Interviewer: The target is an ArsR family transcriptional regulator from Archaea.

Target sequence: MRIIDALLPQLRGSVQCSHVGLNLIFLLGHGLHMSGIIAHGFDPYELIELLERRGVSHPAALVLVCLLVKGPNDSSGLQNSCGIRQPEVSIGIAELRGLGILGIEAVRRNGRGRPRHLYSLCGGIDETLEPILLRARKKLDNLTLQIGKLEEIAAGSS

Starting minibinder: SAAEALAAFMRDYREFREEFDEERDRGRGGDSRRSIIRRLRRQRRVELYEVLLFELIMMFLSRYS

The two are predicted to dock like this:
């Protein structure tokens, strides 16, 4: 038995997905405590894959997750942390800038040498990820609507 | 434990997601309205898993930010 089938049997019915999602978060949040137990269950690869399924490119997803987990970094740090080369970092940066979630600051070590760009997220995790999550919730609502319309037509046809 | 429950949720999601992606890629969908409803229900279930996982990860990262 799949865990979602065991925990949320109402998901198989006509229950609104957004309401069930809030109930699950409430139950998991209370049962797990906001503690290191949740930290041990988190895998950055899982977030990268989720972002990609939402249409974020692989380089952009890697850069985004690196900035979320490790904080601000320059291009060299991103290359090392993400395991990608400068052209891919640049692609990821451009995409995240286009989404309006990336901040860039020019910095110099001790006022010496050529300025480097320090990349950071403009807001916290909620401001960064909420637009993506909202779009996913709307997709769920649309799927529920489509299924309901087709079920009505099928019932009328039989 | 709570950590074990989260890990079980992640495994369940990945198994279901992989089954759905494999079925979709094989092109098993028919034209009948009943076949379309079944595919949309499976897609909705995958999307629901992903939304819940996103929300769980957001809660985690918010606590450690």
């Amino acid at each position: 038995m799949r865990i979602i089938d065991a925990l949320l049997p109402q998901l198989r019915g006509s229950v609104q997905c957004s309401h069930v999602g809030l109930n699950l978060i409430f139950l998991l949040g209370h049962g797990l405590h906001m503690s290191g137990i949740i930290a041990h269950g988190f895998d950055p690869y899982e977030l990268i894959e989720l972002l990609e399924r939402r249409g974020v490119s692989h380089p952009a997803a890697l850069v985004l997750v690196c900035l979320l987990v490790k904080g601000p970094n320059d291009s060299s740090g991103l290359q090392n942390s993400c395991g990608i080369r400068q052209p891919e970092v640049s692609i990821g940066i451009a995409e995240l800038r286009g989404l309006g979630i990336l901040g860039i600051e020019a910095v110099r070590r001790n006022g010496r040498g050529r300025p480097r760009h320090l990349y950071s997220l403009c807001g916290g995790i909620d401001e960064t990820l909420e637009p993506i999550l909202l779009r996913a919730r709307k997709k769920l609502d649309n799927l529920t609507l489509q299924i309901g319309k087709l079920e009505e037509i099928a019932a009328g046809s039989s | 434990s709570a950590a074990e429950a989260l890990a079980a949720f992640m495994r369940d999601y990945r198994e279901f997601r992989e089954e759905f992606d494999e079925e979709r890629d094989r092109g098993r969908g028919g034209d009948s309205r009943r076949s379309i409803i079944r595919r949309l229900r499976r897609q909705r279930r995958v999307e629901l898993y992903e939304v819940l996982l996103f929300e769980l990860i957001m809660m985690f990262l918010s606590r450690y930010s």

All structures and binding outcomes here are computed predictions, not laboratory measurements.

The first candidate carries V51I. What does the valine touch, and how does the mutation fare?

Designer: Val51, in the binder's second helix, rests against the target's Ala136 and Leu140. The candidate is a better predicted binder and becomes the template for further mutations. Isoleucine keeps those contacts and also reaches target Arg137, so its extra carbon probably fills spare room along that helix.

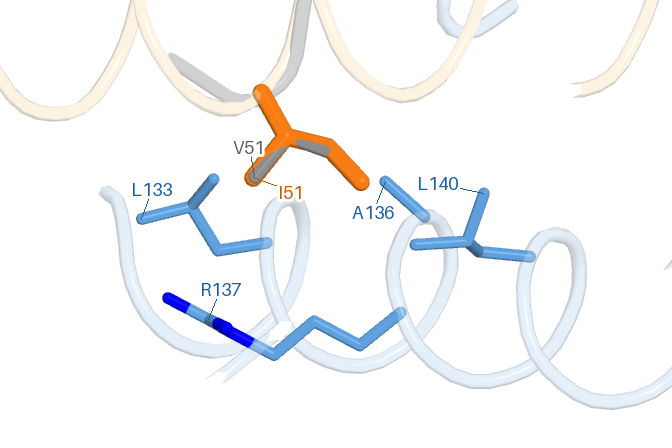
V51I, with the old side chain gray, the new one orange, and target Leu133, Ala136, Arg137 and Leu140 blue. In every panel, a dashed line is a polar contact in that particular model; the text follows the consensus of the predictions, so the two can differ.

Interviewer: What about L40F, R44M, I51D and F60L together?

Designer: Binder Leu40, Arg44 and Ile51 lie along the target helix from Ala136 to Ile147, with the arginine hydrogen-bonding to Thr144. Binder Phe60 touches target Met34. This is a far poorer predicted binder, with no reliable placement. Burying aspartate's charge beside target Leu140 is a plausible cause, though it is not isolated.

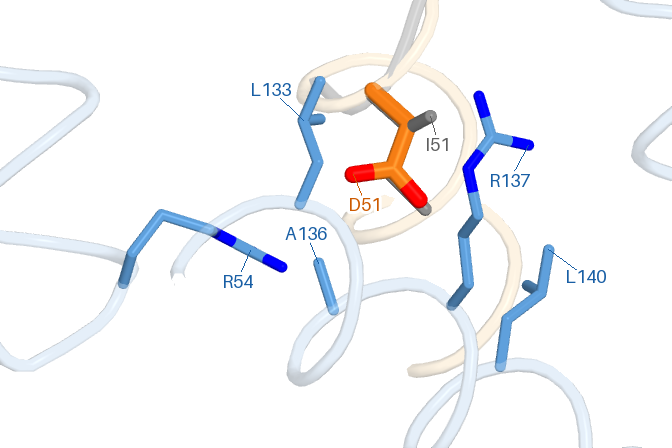
I51D overlaid on the template's pose, near target Ala136, Arg137 and Leu140.

Interviewer: And L40A, E50I and L61I?

Designer: Binder Leu40 meets target Ile147, Glu50 forms salt bridges with target Arg53 and Arg54, and Leu61 touches target Phe42 and Ile125. The result is a much poorer predicted binder whose position is uncertain. Isoleucine cannot pair with the arginines and alanine offers little surface, so either could contribute.

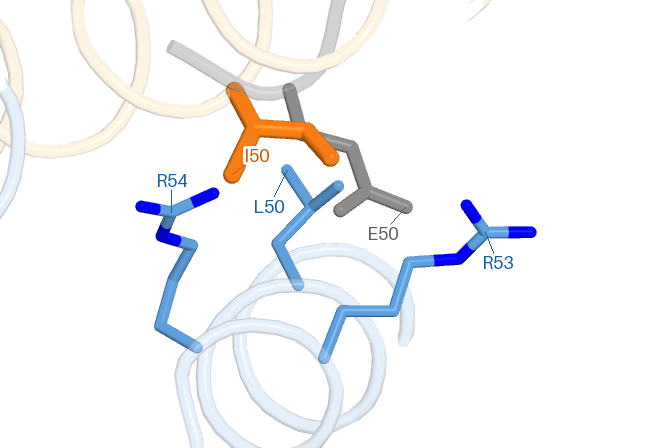
E50I beside target Leu50, Arg53 and Arg54.

Interviewer: How do E47Q, F54L, S62K and Y64F do?

Designer: Binder Glu47 pairs with target Arg54 and Lys139, while Phe54 sits among target Leu47, Leu50, Leu51, Ile132 and Leu133. Binder Ser62 grazes target Ile125 and Asp126, and Tyr64 hydrogen-bonds to the backbone of target Ser35. The combination is a better predicted binder and becomes the template.

In a shifted pose, Gln47 rests on target Arg54, Leu54 on target Leu50 and Leu133, and Phe64 on target Leu32 and His40. Lys62 gains a salt bridge to target Asp126. That pairing may help, but no single mutation can take the credit.

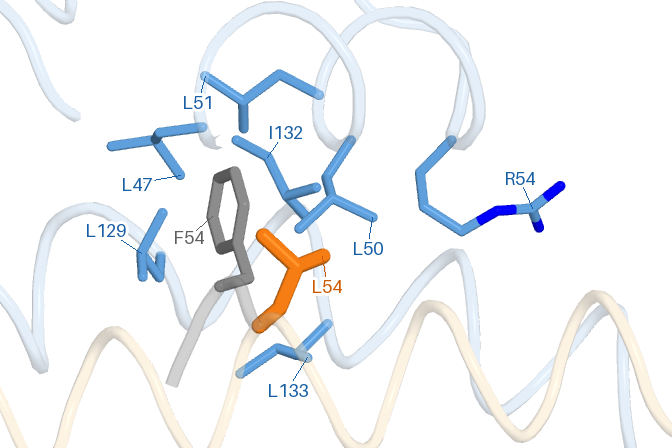
F54L among target Leu47, Leu50, Leu51, Ile132 and Leu133.

Interviewer: What happens with F9R, Y13N, M58E and F60A?

Designer: In the binder's first helix, Phe9 has no lasting contact, while Tyr13 touches target Leu50 and hydrogen-bonds to Arg53. In the second, Met58 lies against target Ile125, Asp126, Leu129 and Leu133, and Phe60 against target Phe42. This candidate is a poorer predicted binder. The pose moves, and Glu58 pairs with target Arg2 but keeps only Leu129 of its former neighbours. Binder Asn13 and Ala60 hardly reach the target. Lost hydrophobic packing probably outweighs the new salt bridge.

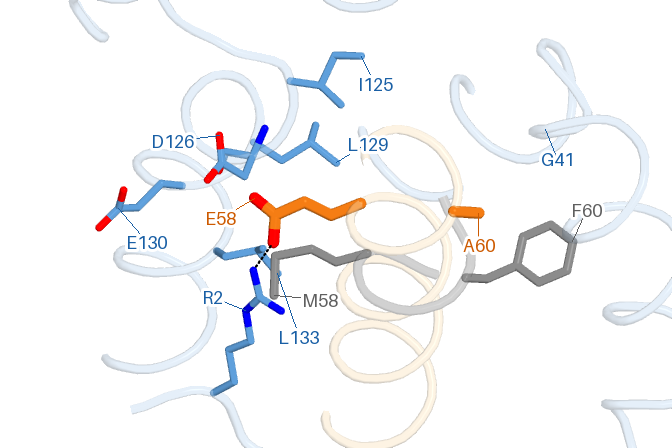
M58E and F60A with target Arg2, Gly41, Ile125, Leu129 and Leu133.

Interviewer: What do Y13A, L52F and L61M give?

Designer: Binder Tyr13 engages target Leu50 and Arg53, Leu52 touches target Ile4 and Leu11, and Leu61 touches target Ile125. They give a poorer predicted binder. Phe52 adds target Leu7 and Leu24, and Met61 adds target Phe42 and Leu68, yet the pose shifts and binder Ala13 holds nothing steadily. The gains may not compensate for losing the tyrosine.

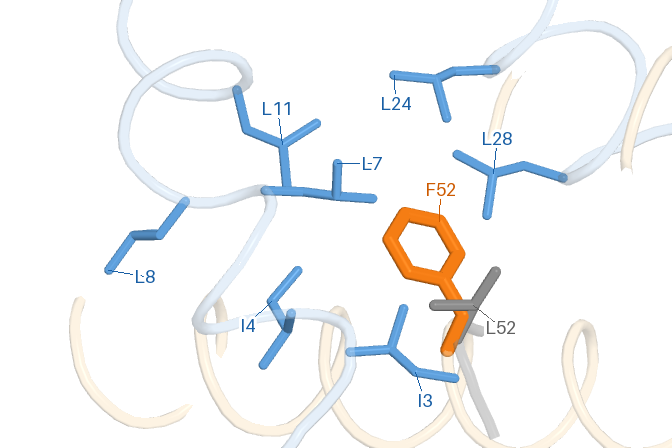
L52F near target Ile4, Leu7, Leu11 and Leu24.

Interviewer: How about M10Q, I37L, E50M and K62H?

Designer: Binder Met10 touches target Glu46 and Leu50, and binder Ile37 touches target Leu150 and Glu151. Glu50 pairs with the target's arginines, and Lys62 with its Asp126. The candidate is a far poorer predicted binder and cannot be placed with confidence. Giving up salt bridges at both sites is a likely contributor.

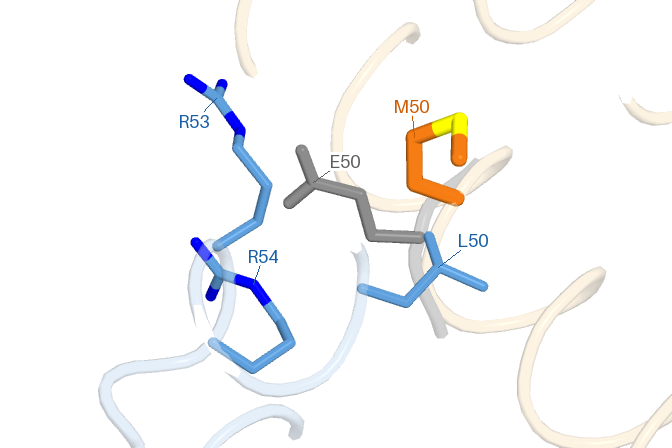
E50M overlaid on the template's pose, near target Leu50, Arg53 and Arg54.

Interviewer: What does R17I do by itself?

Designer: Arg17, in the binder's first helix, pairs with target Glu49 but also lies against the like-charged target Arg53. Replacing it makes a poorer predicted binder. Isoleucine still touches Arg53 but cannot form the salt bridge, which suggests that the attraction is worth more than relief from the repulsion.

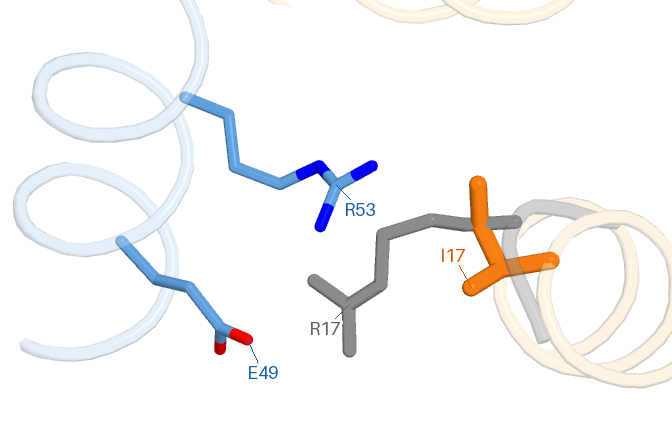
R17I beside target Glu49 and Arg53.

Interviewer: And D12Q, R45F and L53F?

Designer: Binder Asp12 and Arg45 have no stable partners in the template, while Leu53 rests on target Leu50. This one is a much poorer predicted binder. Phe45 finds target Ile4 and Phe53 keeps Leu50, but the pose changes, and binder Met10 and Tyr13 lose that leucine. The bulkier ring at position 53 may crowd them out.

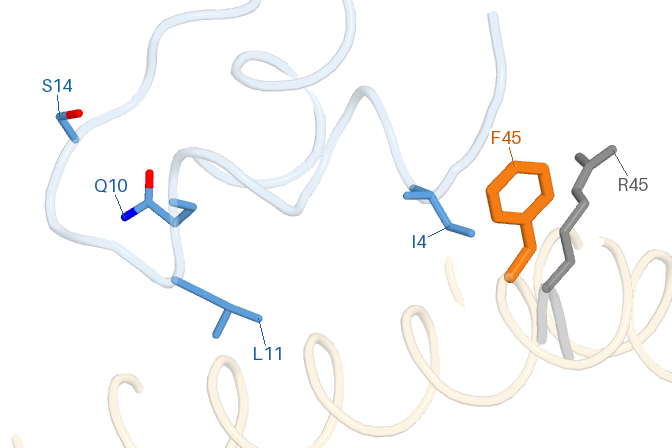
R45F near target Ile4, Gln10, Leu11 and Ser14.

Interviewer: What comes of L6I, M10F and Q43K?

Designer: Binder Leu6 touches target Phe42, Met10 touches target Glu46 and Leu50, and Gln43 touches target Leu143. Together the mutations make a better predicted binder, which becomes the template. Phe10 keeps the methionine's contacts and adds target Glu49, Lys43 stays on Leu143, and Ile6 only brushes target Glu46. Broader coverage by the ring is a reasonable explanation, although its effect is not separated from the others.

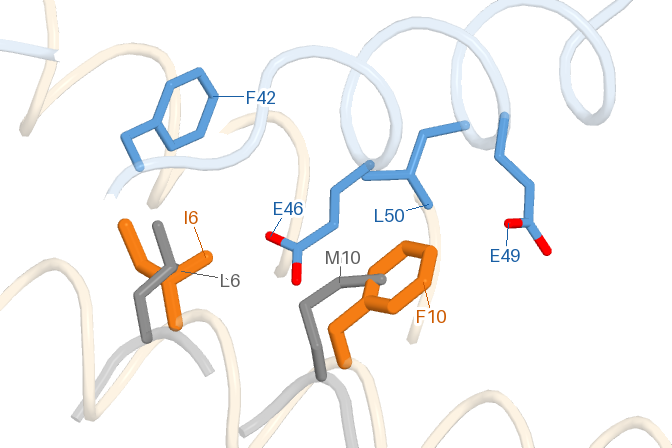
M10F and L6I with target Phe42, Glu46, Glu49 and Leu50.

Interviewer: How does a candidate with R41Y, R44V, Q47G and L61V compare?

Designer: Binder Arg41 pairs with target Glu151, and Arg44 stretches across target Leu140, Leu143, Thr144 and Ile147. Gln47 touches target Arg54, and Leu61 touches target Ile37, Phe42 and Ile125. It is a far poorer predicted binder, without a dependable pose. The valines have less reach, tyrosine removes a charge, and glycine tends to destabilize helices, so several causes are possible.

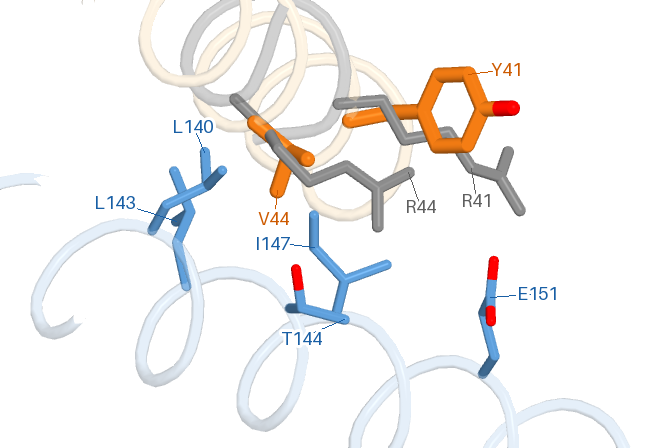
R44V and R41Y overlaid on the template's pose, near target Leu140, Thr144, Ile147 and Glu151.

Interviewer: What about R44E, E50D and M58R?

Designer: Binder Arg44 covers the target's Leu140 to Ile147 stretch, Glu50 its arginine pair, and Met58 its patch around Leu129. The outcome is a much poorer predicted binder. Yet Glu44 hydrogen-bonds to target Thr144, Asp50 keeps the salt bridges, and Arg58 pairs with target Asp126 and Glu130. The cost may lie in Arg58 nearing target Arg137, or in a shift that pulls binder Phe10 off its partners.

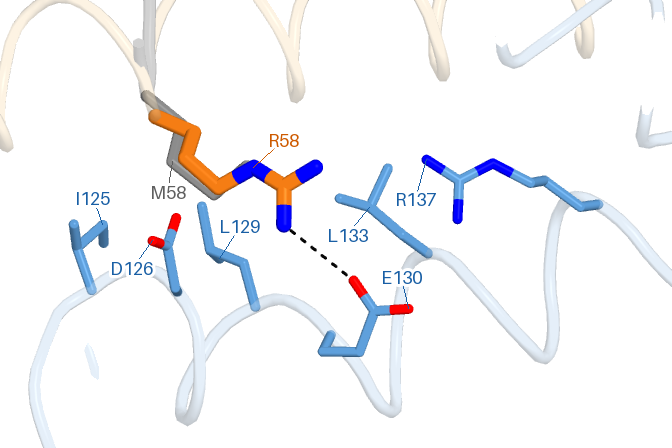
M58R near target Asp126, Glu130 and Arg137, with the template overlaid on the new pose.

Interviewer: And A7P, I36R and E50D?

Designer: Binder Ala7 and Ile36 only skim target Glu46 and Leu150 respectively, while Glu50 holds target Arg53 and Arg54. Here too the candidate is a far poorer predicted binder. Arg36 settles on Leu150, but binder Phe10 and Tyr13 leave target Leu50 as the pose shifts. Proline may distort the first helix, and the shorter acid is another suspect.

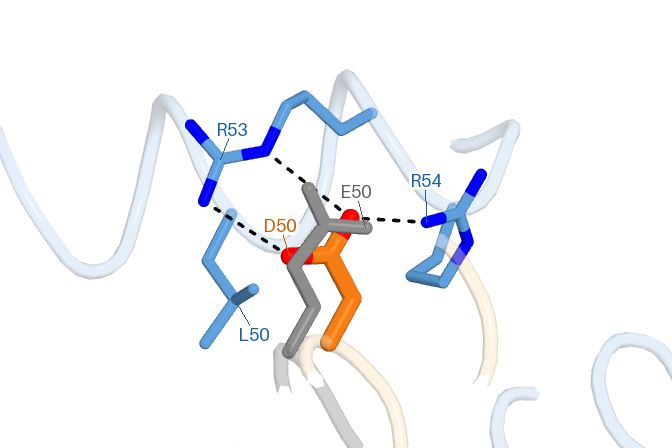
E50D near target Leu50, Arg53 and Arg54, with the template overlaid on the new pose.

Interviewer: What follows from R14L, I37V, R44L and K62S?

Designer: Binder Arg14 pairs with target Glu49, and Lys62 with target Asp126. Binder Ile37 and Arg44 line the target helix between Leu140 and Glu151. A much poorer predicted binder results, with no trustworthy pose. Removing positive charges that face the target's acids could explain it, as could reduced packing.

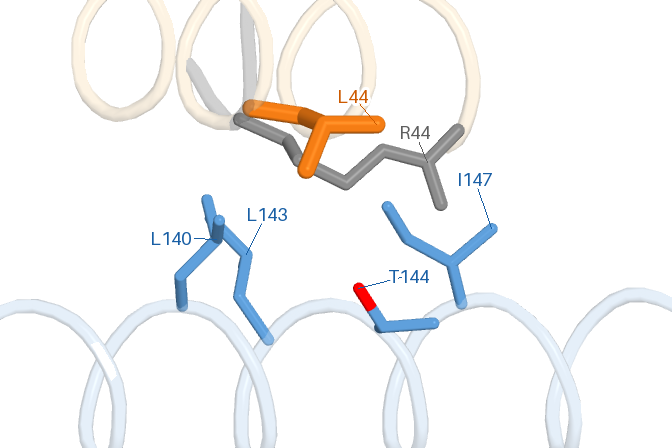
R44L overlaid on the template's pose, near target Leu140, Leu143, Thr144 and Ile147.

Interviewer: How do L40K, E50M, I57Q and F60H fare?

Designer: Binder Leu40 sits against target Leu143, Gln146 and Ile147, and Glu50 against the target's arginines. Ile57 and Phe60 share target Phe42, with Ile57 also on Leu47. They yield a far poorer predicted binder whose placement is unresolved. The chemistry looks mismatched both ways, with polar groups facing hydrophobic patches and a nonpolar one facing charges.

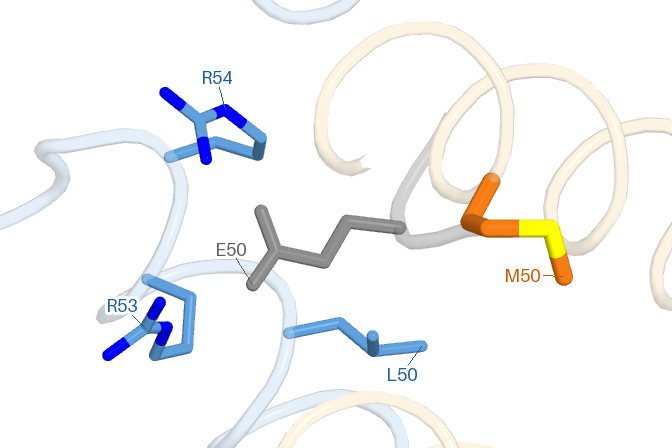
E50M laid onto the template's pose beside target Leu50, Arg53 and Arg54.

Interviewer: What about L40D, E50D and F60Y?

Designer: Binder Leu40 occupies the target's Leu143 and Ile147 patch, Glu50 pairs with its arginines, and Phe60 rests on its Phe42. This is a much poorer predicted binder. In an altered pose, Asp40 hydrogen-bonds to target Gln146, Tyr60 merely grazes target His40 and Gly41, and binder Phe10 loses its packing. Either aspartate might be responsible, and the tyrosine is not ruled out.

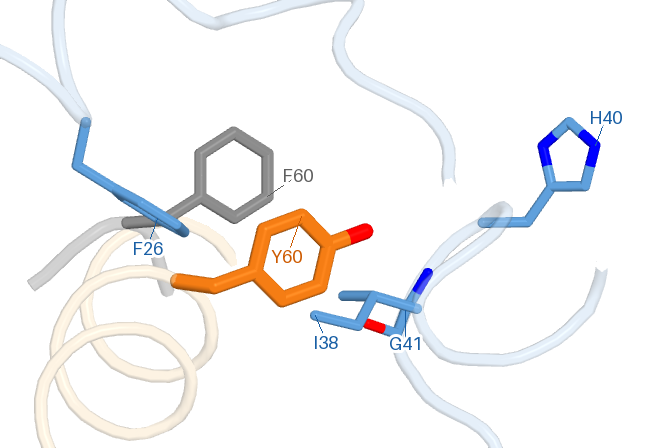
F60Y near target His40 and Gly41, with the template overlaid on the new pose.

Interviewer: What does E50D do alone?

Designer: Binder Glu50 lies against target Leu50 and forms salt bridges with Arg53 and Arg54. Shortening it by one carbon is enough to make a far poorer predicted binder. Aspartate keeps the salt bridges, but the pose shifts and binder Phe10 and Tyr13 lose target Leu50. The binder probably moves to let the shorter acid reach, sacrificing packing. That could also account for much of the loss in the combinations containing E50D.

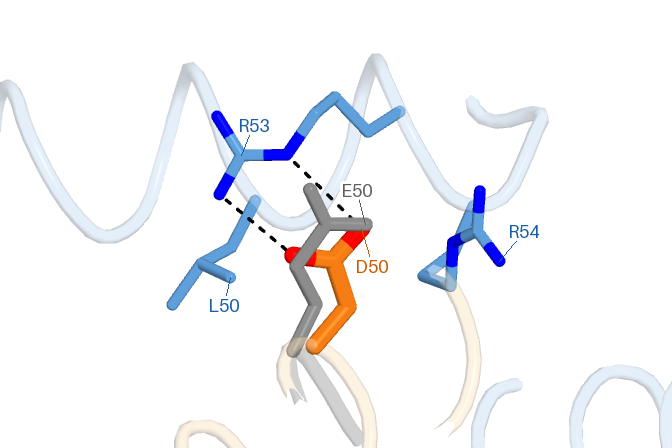
E50D beside target Leu50, Arg53 and Arg54, with the template laid onto the new pose.

Interviewer: And L40D alone?

Designer: Binder Leu40 nestles among target Leu143, Gln146 and Ile147. With aspartate there, the candidate is a far poorer predicted binder and has no convincing pose. This largely hydrophobic patch probably cannot repay the cost of stripping water from a charge.

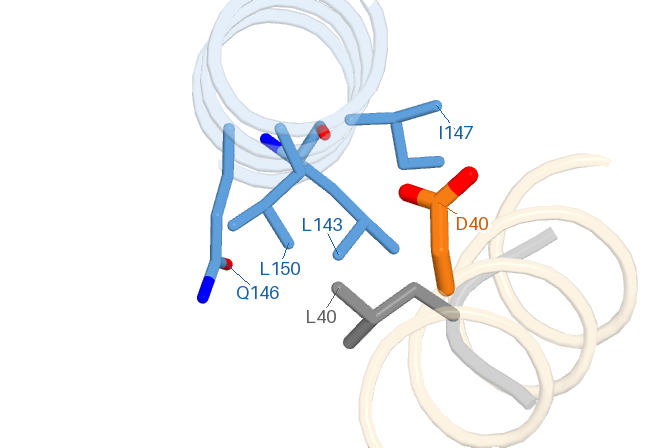
L40D overlaid on the template's pose, near target Leu143, Gln146, Ile147 and Leu150.

Interviewer: Which design is best overall?

Designer: It is the template carrying L6I, M10F, Q43K, E47Q, V51I, F54L, S62K and Y64F. It is a far better predicted binder than the starting design, and its interface is modelled with confidence.

Final sequence: SAAEAIAAFFRDYREFREEFDEERDRGRGGDSRRSIIRRLRRKRRVQLYEILLLELIMMFLKRFS

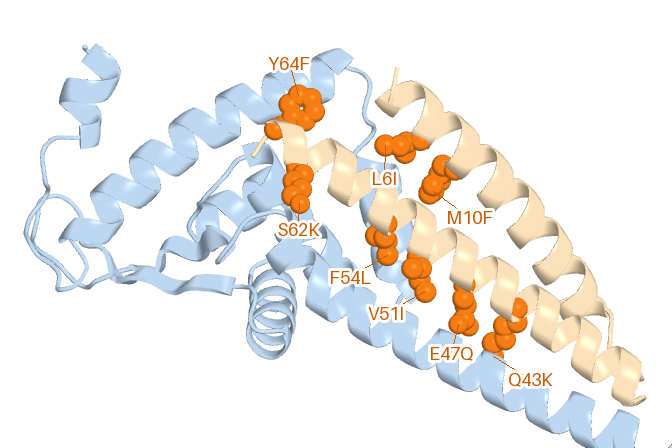
The final complex, with the target pale blue, the binder pale orange, and side chains that differ from the start as orange spheres.

Interviewer: So what does this target want from a binder?

Designer: The predictions favor a hydrophobic face along the binder's second helix, bordered by complementary charges. Single mutations give the clearest evidence. They favor glutamate at binder position 50 to reach target Arg53 and Arg54, leucine at 40 against target Leu143 and Ile147, isoleucine at 51 against target Ala136 and Leu140, and arginine at 17 for target Glu49.

Combined mutations give more tentative support to aromatic side chains at binder positions 10 and 13 over target Leu50, and a long arginine at 44. They also point to hydrophobic residues at 54, 57, 58, 60 and 61 across the target surface formed by Phe42, Leu50, Ile125 and Leu133, and to positive charges at 14, 41 and 62 facing target Glu49, Glu151 and Asp126.

The predictions argue against shortening or neutralizing binder Glu50, putting acids on hydrophobic patches, and possibly placing proline or glycine within the helices. They also disfavor gaining contacts elsewhere at the expense of the first helix's packing on target Leu50.